Q: What surface of the target does this minibinder cover?

A: A mostly helical face of an anti-sigma factor antagonist from Paenibacillus, where a hydrophobic patch adjoins polar and charged side chains. All structures and binding effects here are computed, and none has been tested experimentally.

Q: The target sequence is: MENSLQGKIQLLKWNKDVTLKNVDEFRVTILKLIEGDSAGLILELTDVSYLNSAGLGVIADAVLTAGRMGKELVIAGVQSTVGEIFEIVHFSTLMKIFADLNDAYDYLNGVRNE

The starting binder is: SMEEKIKKLEEIADDFEPGDSPEELFEELAEVLEEMDEDDKSEAIPLLFPLLDRALQDNYDKETQEKIFDLFLDFVLEKFKQ

Modelled complex:
Amino acid sequence: MENSLQGKIQLLKWNKDVTLKNVDEFRVTILKLIEGDSAGLILELTDVSYLNSAGLGVIADAVLTAGRMGKELVIAGVQSTVGEIFEIVHFSTLMKIFADLNDAYDYLNGVRNE
Amino acid sequence: SMEEKIKKLEEIADDFEPGDSPEELFEELAEVLEEMDEDDKSEAIPLLFPLLDRALQDNYDKETQEKIFDLFLDFVLEKFKQ
């Protein structure tokens, strides 16, 4: 059965810092989000204050993987400390990043409805 | 072209094998990046993270991967932070 890529939006809220202990869980959980039925995807990081370097790799790979599947993964709720790292590594050239969740929803609804 | 340079970065990461030096990998990636203007570097730098993840994932245990990732982040900050 071929999945429908309708205008639905799927949210994943991750609420742990990303460390050696859980980076594999982080990767698998994001892949499940991407493999679901929605083409508009949000990773919410409001409660995340730390990502290790491998976690940065997981996020960037997820954005690229979603794009190859005709989907868009955006990032929402980035706290100032994580935001500083995202700036240093230039993540905004690869993905859309929103300070709050409603802006991410508005973006994905506007892109998908036009 | 940017596309040719991105393919070169991918080839460098794909050629990395157990026993190869992570520092040599970083320098090979840096040589390609240094051929880019600042706008192209800004687009390429975030792509290095999944390339490194792919290069390390099957070659090293998790603790070693984390150390190499930390060295890589330090390398990026030293070479390309404005």

How do they meet?

A: In binder helix 3, I45, P46, L47, F49 and P50 cover the patch around target L56, L64, V89, F91 and L94, while D53 pairs with target R27. Helix 4 reaches target L20, S53 and I88. Each trial builds on the reference, the best design so far.

Q: How does binding fare with P46I and D53Y?

A: It is predicted to weaken, so both are dropped. Binder P46 rested against target H90, F91 and L94, and D53 formed a salt bridge with target R27. The variant has no reliable pose. Added bulk or the lost charge could be responsible.

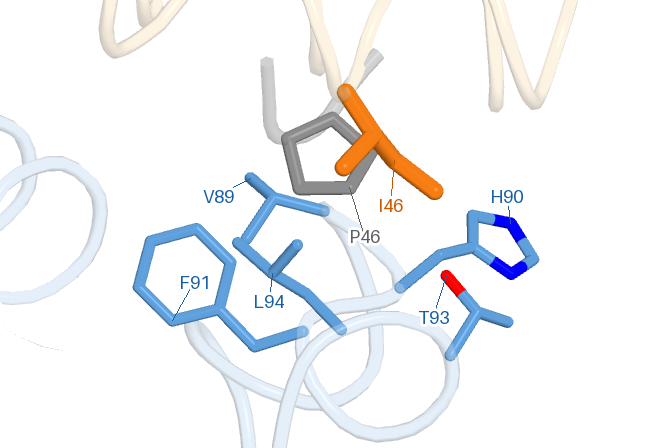
P46I near target H90, F91 and L94, with the old side chain gray, the new one orange and target residues blue. Here and below, any dashes link polar atoms that lie close in one sampled model; the discussion ignores those that don't recur across predictions.

Q: Is S42N likely to reinforce the interaction?

A: No, predicted binding is about the same, and the reference stays. Asparagine keeps serine's packing on target H90 and backbone hydrogen bond to target T93. It adds a hydrogen bond to that histidine, which may merely replace one with water.

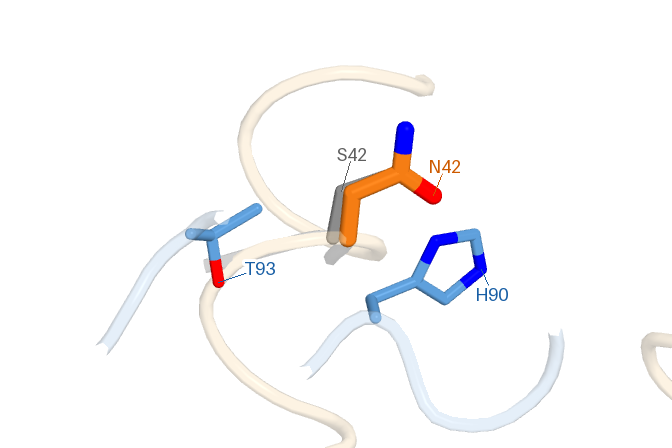
S42N beside target H90 and T93.

Q: Would P46R with P50Y hurt how the binder sticks?

A: Yes, the pair is predicted to hurt badly and is discarded. These helix 3 prolines covered target residues including F91, L94, A60 and L64. No dependable pose emerges, but two large side chains, one charged, plausibly crowd this close contact.

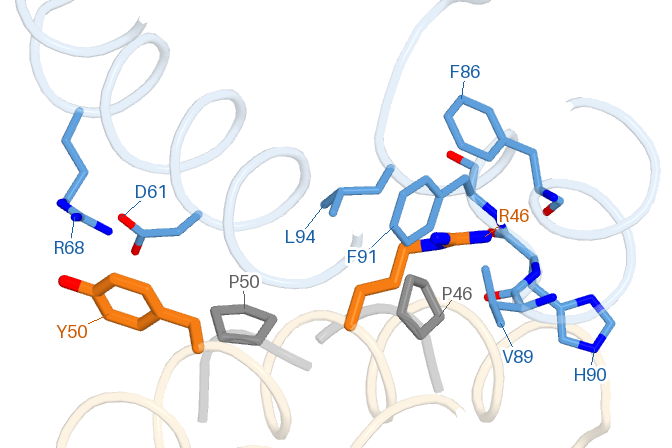
P46R and P50Y laid onto the earlier pose, near target D61, R68, F91 and L94.

Q: Does I45F undermine what the reference does well?

A: Yes, modelled binding declines, so isoleucine stays. It lay against target V89 and H90. The new contacts are uncertain, though a rigid ring may fit poorly there.

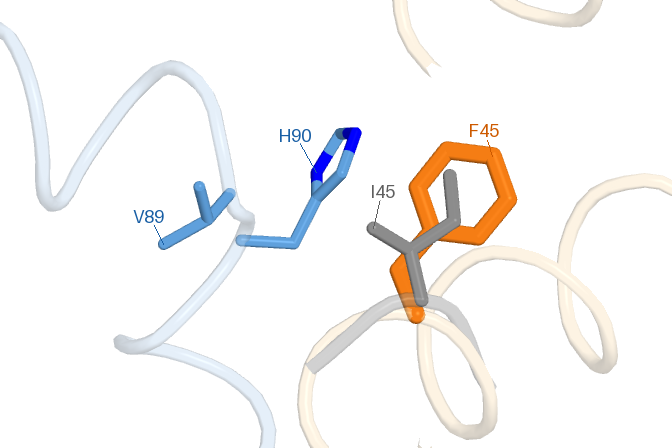
I45F beside target V89 and H90.

Q: Before I order I45Q with D70L, do they hurt binding?

A: Yes, predicted binding suffers greatly, and neither is kept. Binder I45 met target V89 and H90, while D70 on helix 4 hydrogen-bonded to target S53. The variant cannot be placed with confidence. Making a greasy contact polar and a polar contact greasy could each cost something.

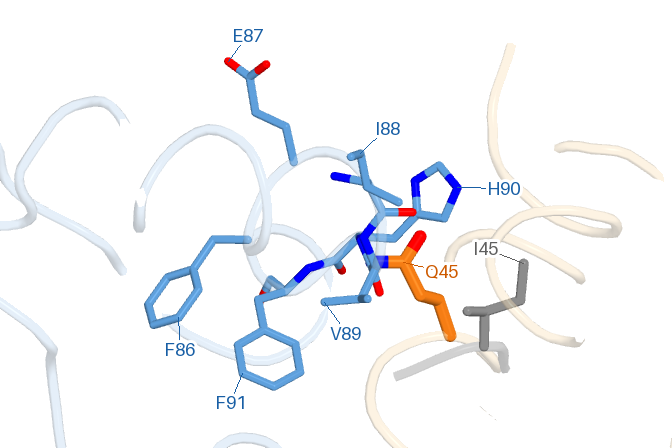
I45Q laid onto the earlier pose, near target I88, V89, H90 and F91.

Q: Are P50G and Q57R likely to hurt the interaction?

A: No, they are predicted to help greatly, giving a new reference. Binder P50 pressed on target A60, D61 and L64, which glycine only grazes. Q57 hardly reached target R27, whereas arginine lies against it, despite their like charges, and forms a salt bridge with target D61.

Binder F49 also gains target G57 and F91, and D53 gains target G57. Removing the proline ring may let helix 3 settle closer, but its share cannot be separated from the arginine's.

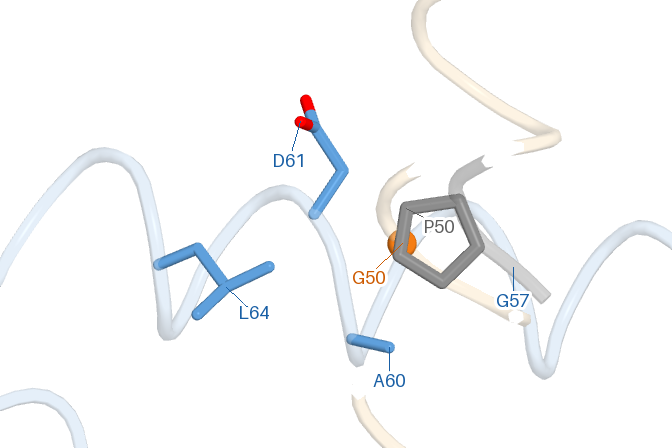
P50G facing target G57, A60, D61 and L64.

Q: What is the binding outcome of R54I with E66Y?

A: Essentially unchanged in the predictions, so neither carries forward. Binder R54 sat near the like charge of target R68, and isoleucine instead meets target D61 and L64. Tyrosine covers target L20 and N52, as E66 did. The contacts don't explain why easing the repulsion brings no net gain.

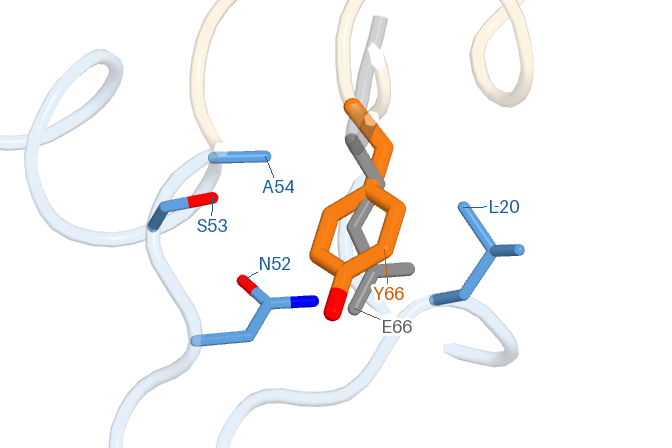
E66Y near target L20, N52, S53 and A54.

Q: Should E43L strengthen the interaction?

A: No, it is expected to stay as it is, and so does the reference. Glutamate on helix 3 only brushed target T93. Leucine makes fuller contact, perhaps too peripheral to matter.

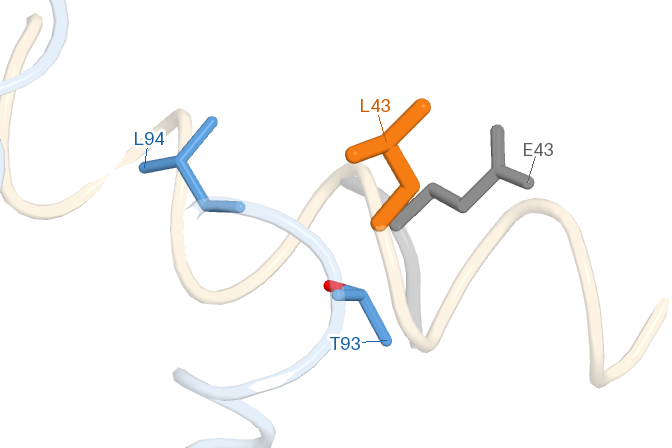
E43L beside target T93 and L94.

Q: Would S42I with D70L loosen the binder's hold?

A: Yes, a weaker hold is predicted, and both are set aside. Isoleucine keeps contact with target H90 but loses the backbone hydrogen bond to target T93. Leucine touches target S53 without aspartate's hydrogen bonds. Losing those polar links is a plausible cause, though neither mutation is isolated.

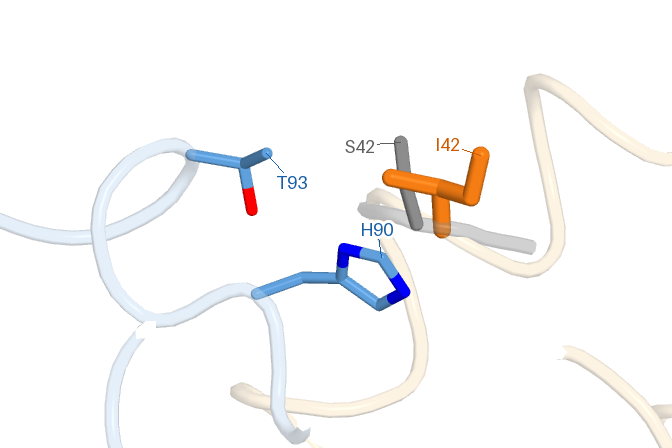
S42I beside target H90 and T93.

Q: Do P46A and F69L undermine the reference?

A: No, the variant keeps pace in predicted binding, without replacing it. Alanine retains proline's contacts with target H90, F91 and L94. On helix 4, leucine keeps target S53 and A54 but misses target G57, which phenylalanine reached. A level result can mean two neutral mutations or two that cancel.

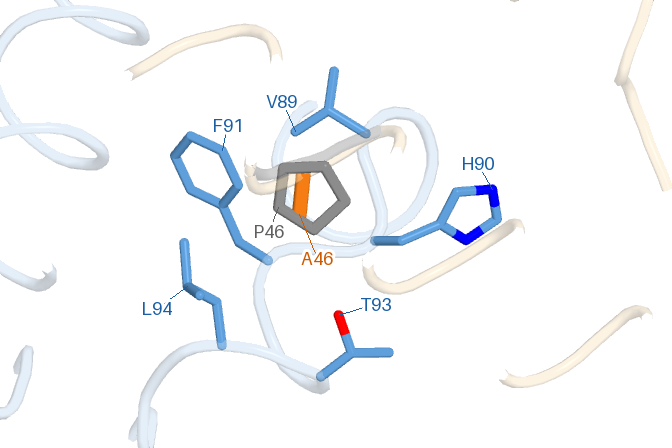
P46A near target H90, F91, T93 and L94.

Q: Before S42L and D53L go on an order sheet, do they harm binding?

A: Yes, computed binding falls sharply, so both are rejected. L42 preserves serine's contacts with target H90 and T93. L53 still lies against target G57, V58 and D61, but the salt bridge to target R27 is gone. That loss looks the likelier cause.

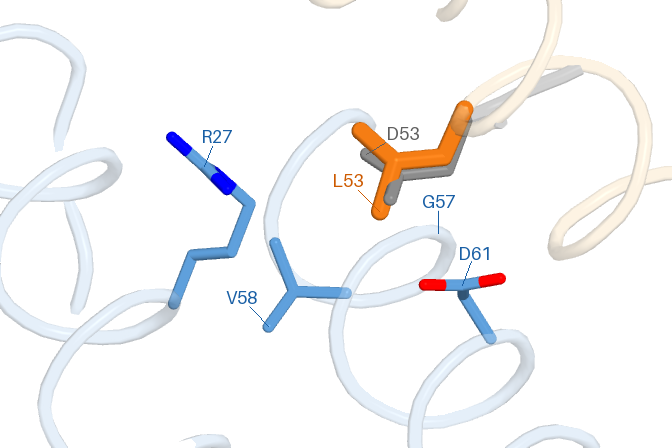
D53L among target R27, G57, V58 and D61.

Q: Is I45L with L47D likely to damage the interaction?

A: Yes, severe damage is predicted, and the reference stands. L45 keeps target V89 and adds target H90. Binder L47 packed against target L64, while aspartate scarcely reaches target L64 or L94. Putting a charge beside those leucines is probably costly, though I45L may contribute.

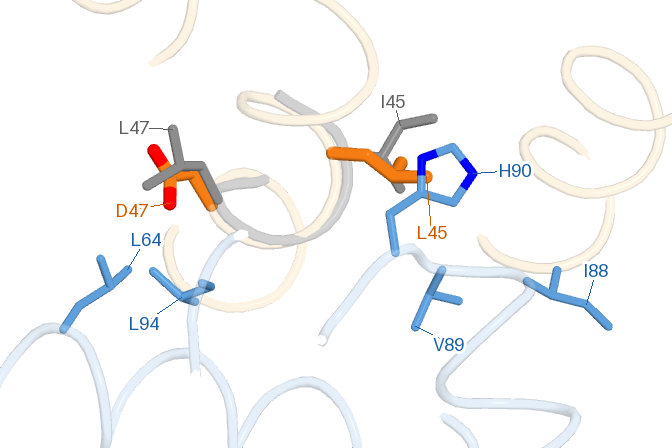
I45L and L47D near target L64, V89, H90 and L94.

Q: How would you characterise binding with F49V and L73S?

A: Heavily impaired in the predictions, so neither is adopted. Binder F49 spanned target L56, G57, V89 and F91, and L73 touched target I85. No trustworthy pose remains. Shrinking both presumably strips hydrophobic coverage from both binder helices.

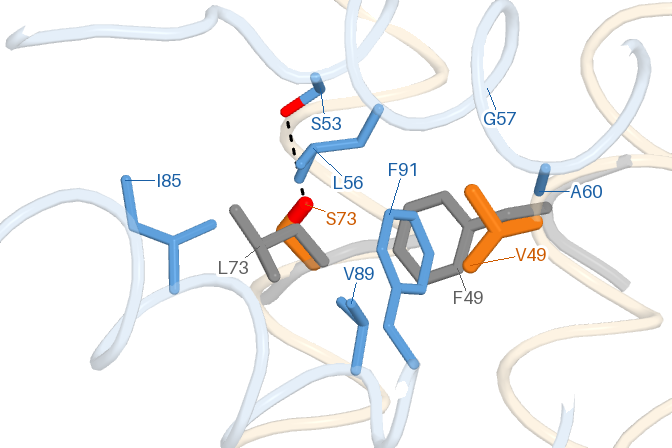
F49V and L73S facing target L56, G57, I85, V89 and F91.

Q: Is P46A alone likely to reinforce the interaction?

A: Yes, predicted binding improves, and this becomes the reference. Alanine keeps target F91 and L94 and gives up target H90, which binder I45 now meets instead of target V89. Binder E66 gains a hydrogen bond to the backbone of target A54, while S42 loses its bond to target T93.

These exchanges don't clearly explain the gain. Alanine may favor a more regular helix, since it has the backbone NH that proline lacks. The result also suggests that F69L offset this benefit earlier.

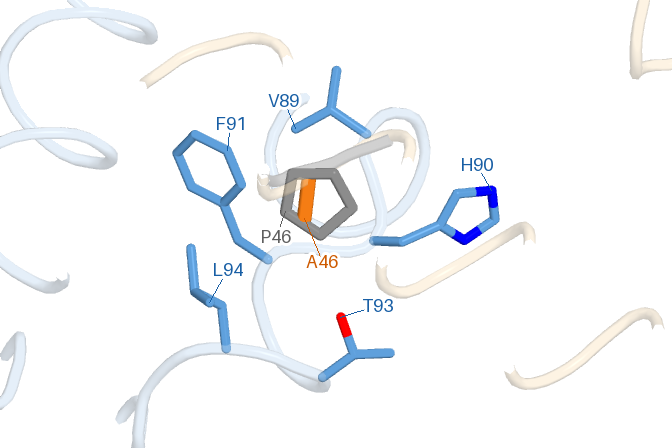
P46A near target V89, H90, F91 and L94.

Q: Would K81N hurt how the binder sticks?

A: No real effect is predicted, and lysine stays. This loop residue had no lasting contact, and asparagine only skims target I88.

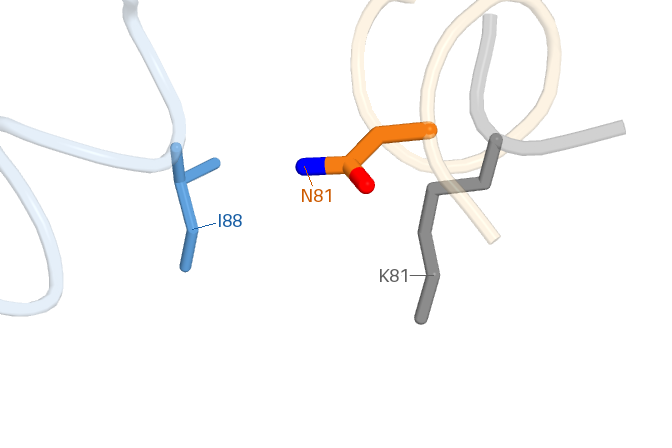
K81N near target I88.

Q: Do K62Y and F69Y undercut the reference?

A: Yes, modelled binding is far weaker, and both are dropped. On helix 4, K62 touched target L20 and hydrogen-bonded to its backbone. Tyrosine trades that bond for one to target D24 and packs against target L20, V23 and D24. Y69 keeps phenylalanine's partners, target S53, A54 and G57, while binder E66 loses its bond to target A54. The lost backbone bonds or a poorly accommodated hydroxyl might explain the drop.

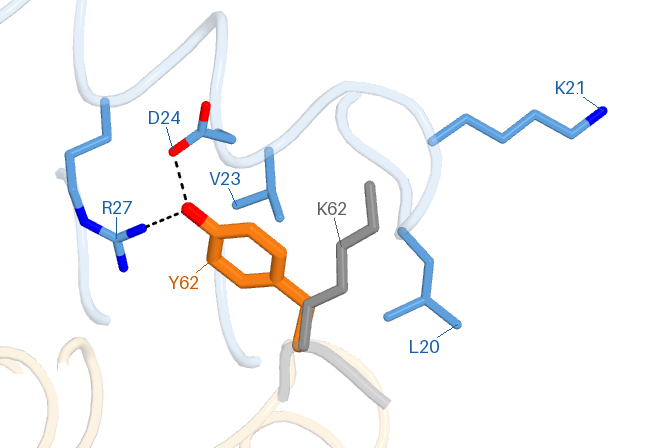
K62Y near target L20, V23, D24 and R27.

Q: Before I order E43L with L73F, does binding suffer?

A: No, the pair is predicted to be neutral, and the reference holds. L43 keeps target T93 and adds target L94. F73 exchanges target I85 for target L56, I88 and V89. Wider hydrophobic contact need not mean a better fit.

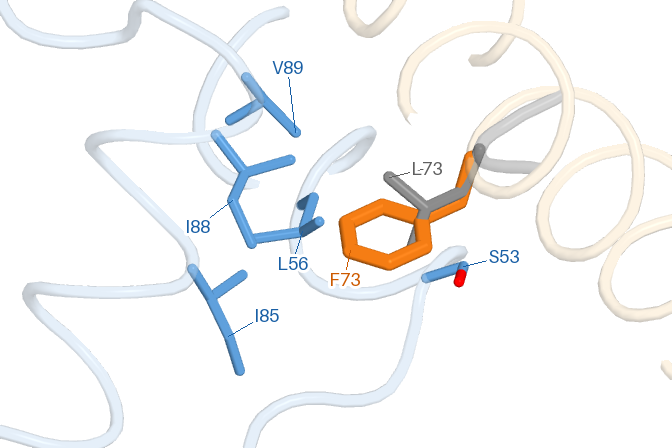
L73F among target L56, I85, I88 and V89.

Q: Is S42N likely to hurt the current reference?

A: No, predicted binding stays about the same, so serine remains. Asparagine again adds a hydrogen bond to the existing contact with target H90, without evident benefit.

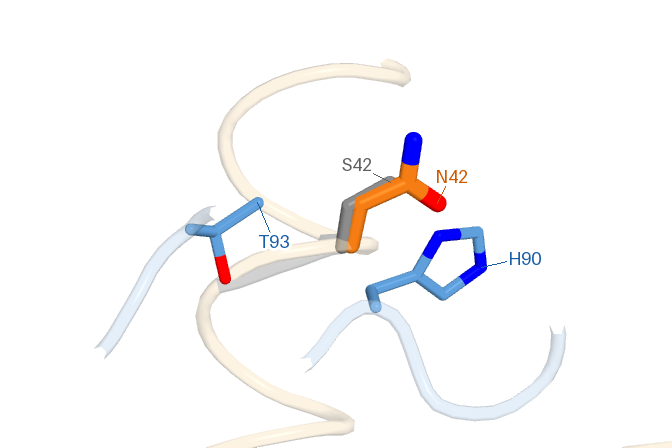
S42N next to target H90 and T93.

Q: Which design comes out best overall?

A: The one carrying P46A, P50G and Q57R, with a confidently modelled interface and far better predicted binding than the start. Its sequence is: SMEEKIKKLEEIADDFEPGDSPEELFEELAEVLEEMDEDDKSEAIALLFGLLDRALRDNYDKETQEKIFDLFLDFVLEKFKQ

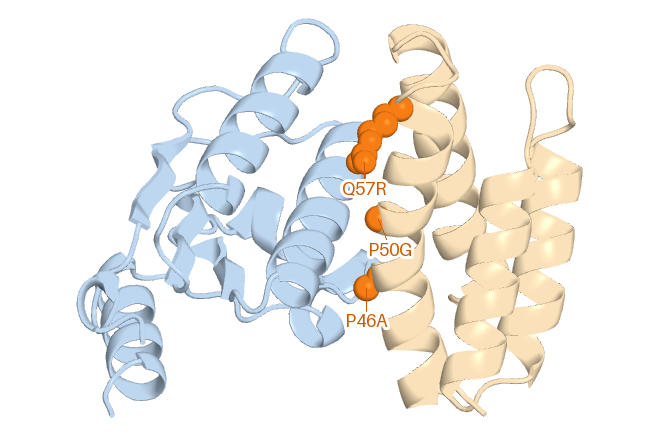
The final complex, with the target pale blue, the binder pale orange and the side chains from P46A, P50G and Q57R as orange spheres.

Q: What does this target want from a binder?

A: The predictions favor small residues in helix 3, alanine at 46 facing target F91 and L94 and glycine at 50 facing target A60. Around them, binder I45, L47 and F49 supply hydrophobic packing. They also favor complementary charges, binder D53 for target R27 and binder R57 for target D61, although G50 and R57 were only introduced together. On helix 4, they favor keeping F69 over target S53, A54 and G57, with K62 and D70 hydrogen-bonding to target L20 and S53 respectively.

They disfavor phenylalanine at binder position 45. Paired mutations further suggest avoiding bulk at 46 and 50, a negative charge at 47, a smaller residue at 49, and hydrophobic replacements for D53 or D70. Extra contacts at binder positions 42, 43 and 81 bring little predicted gain.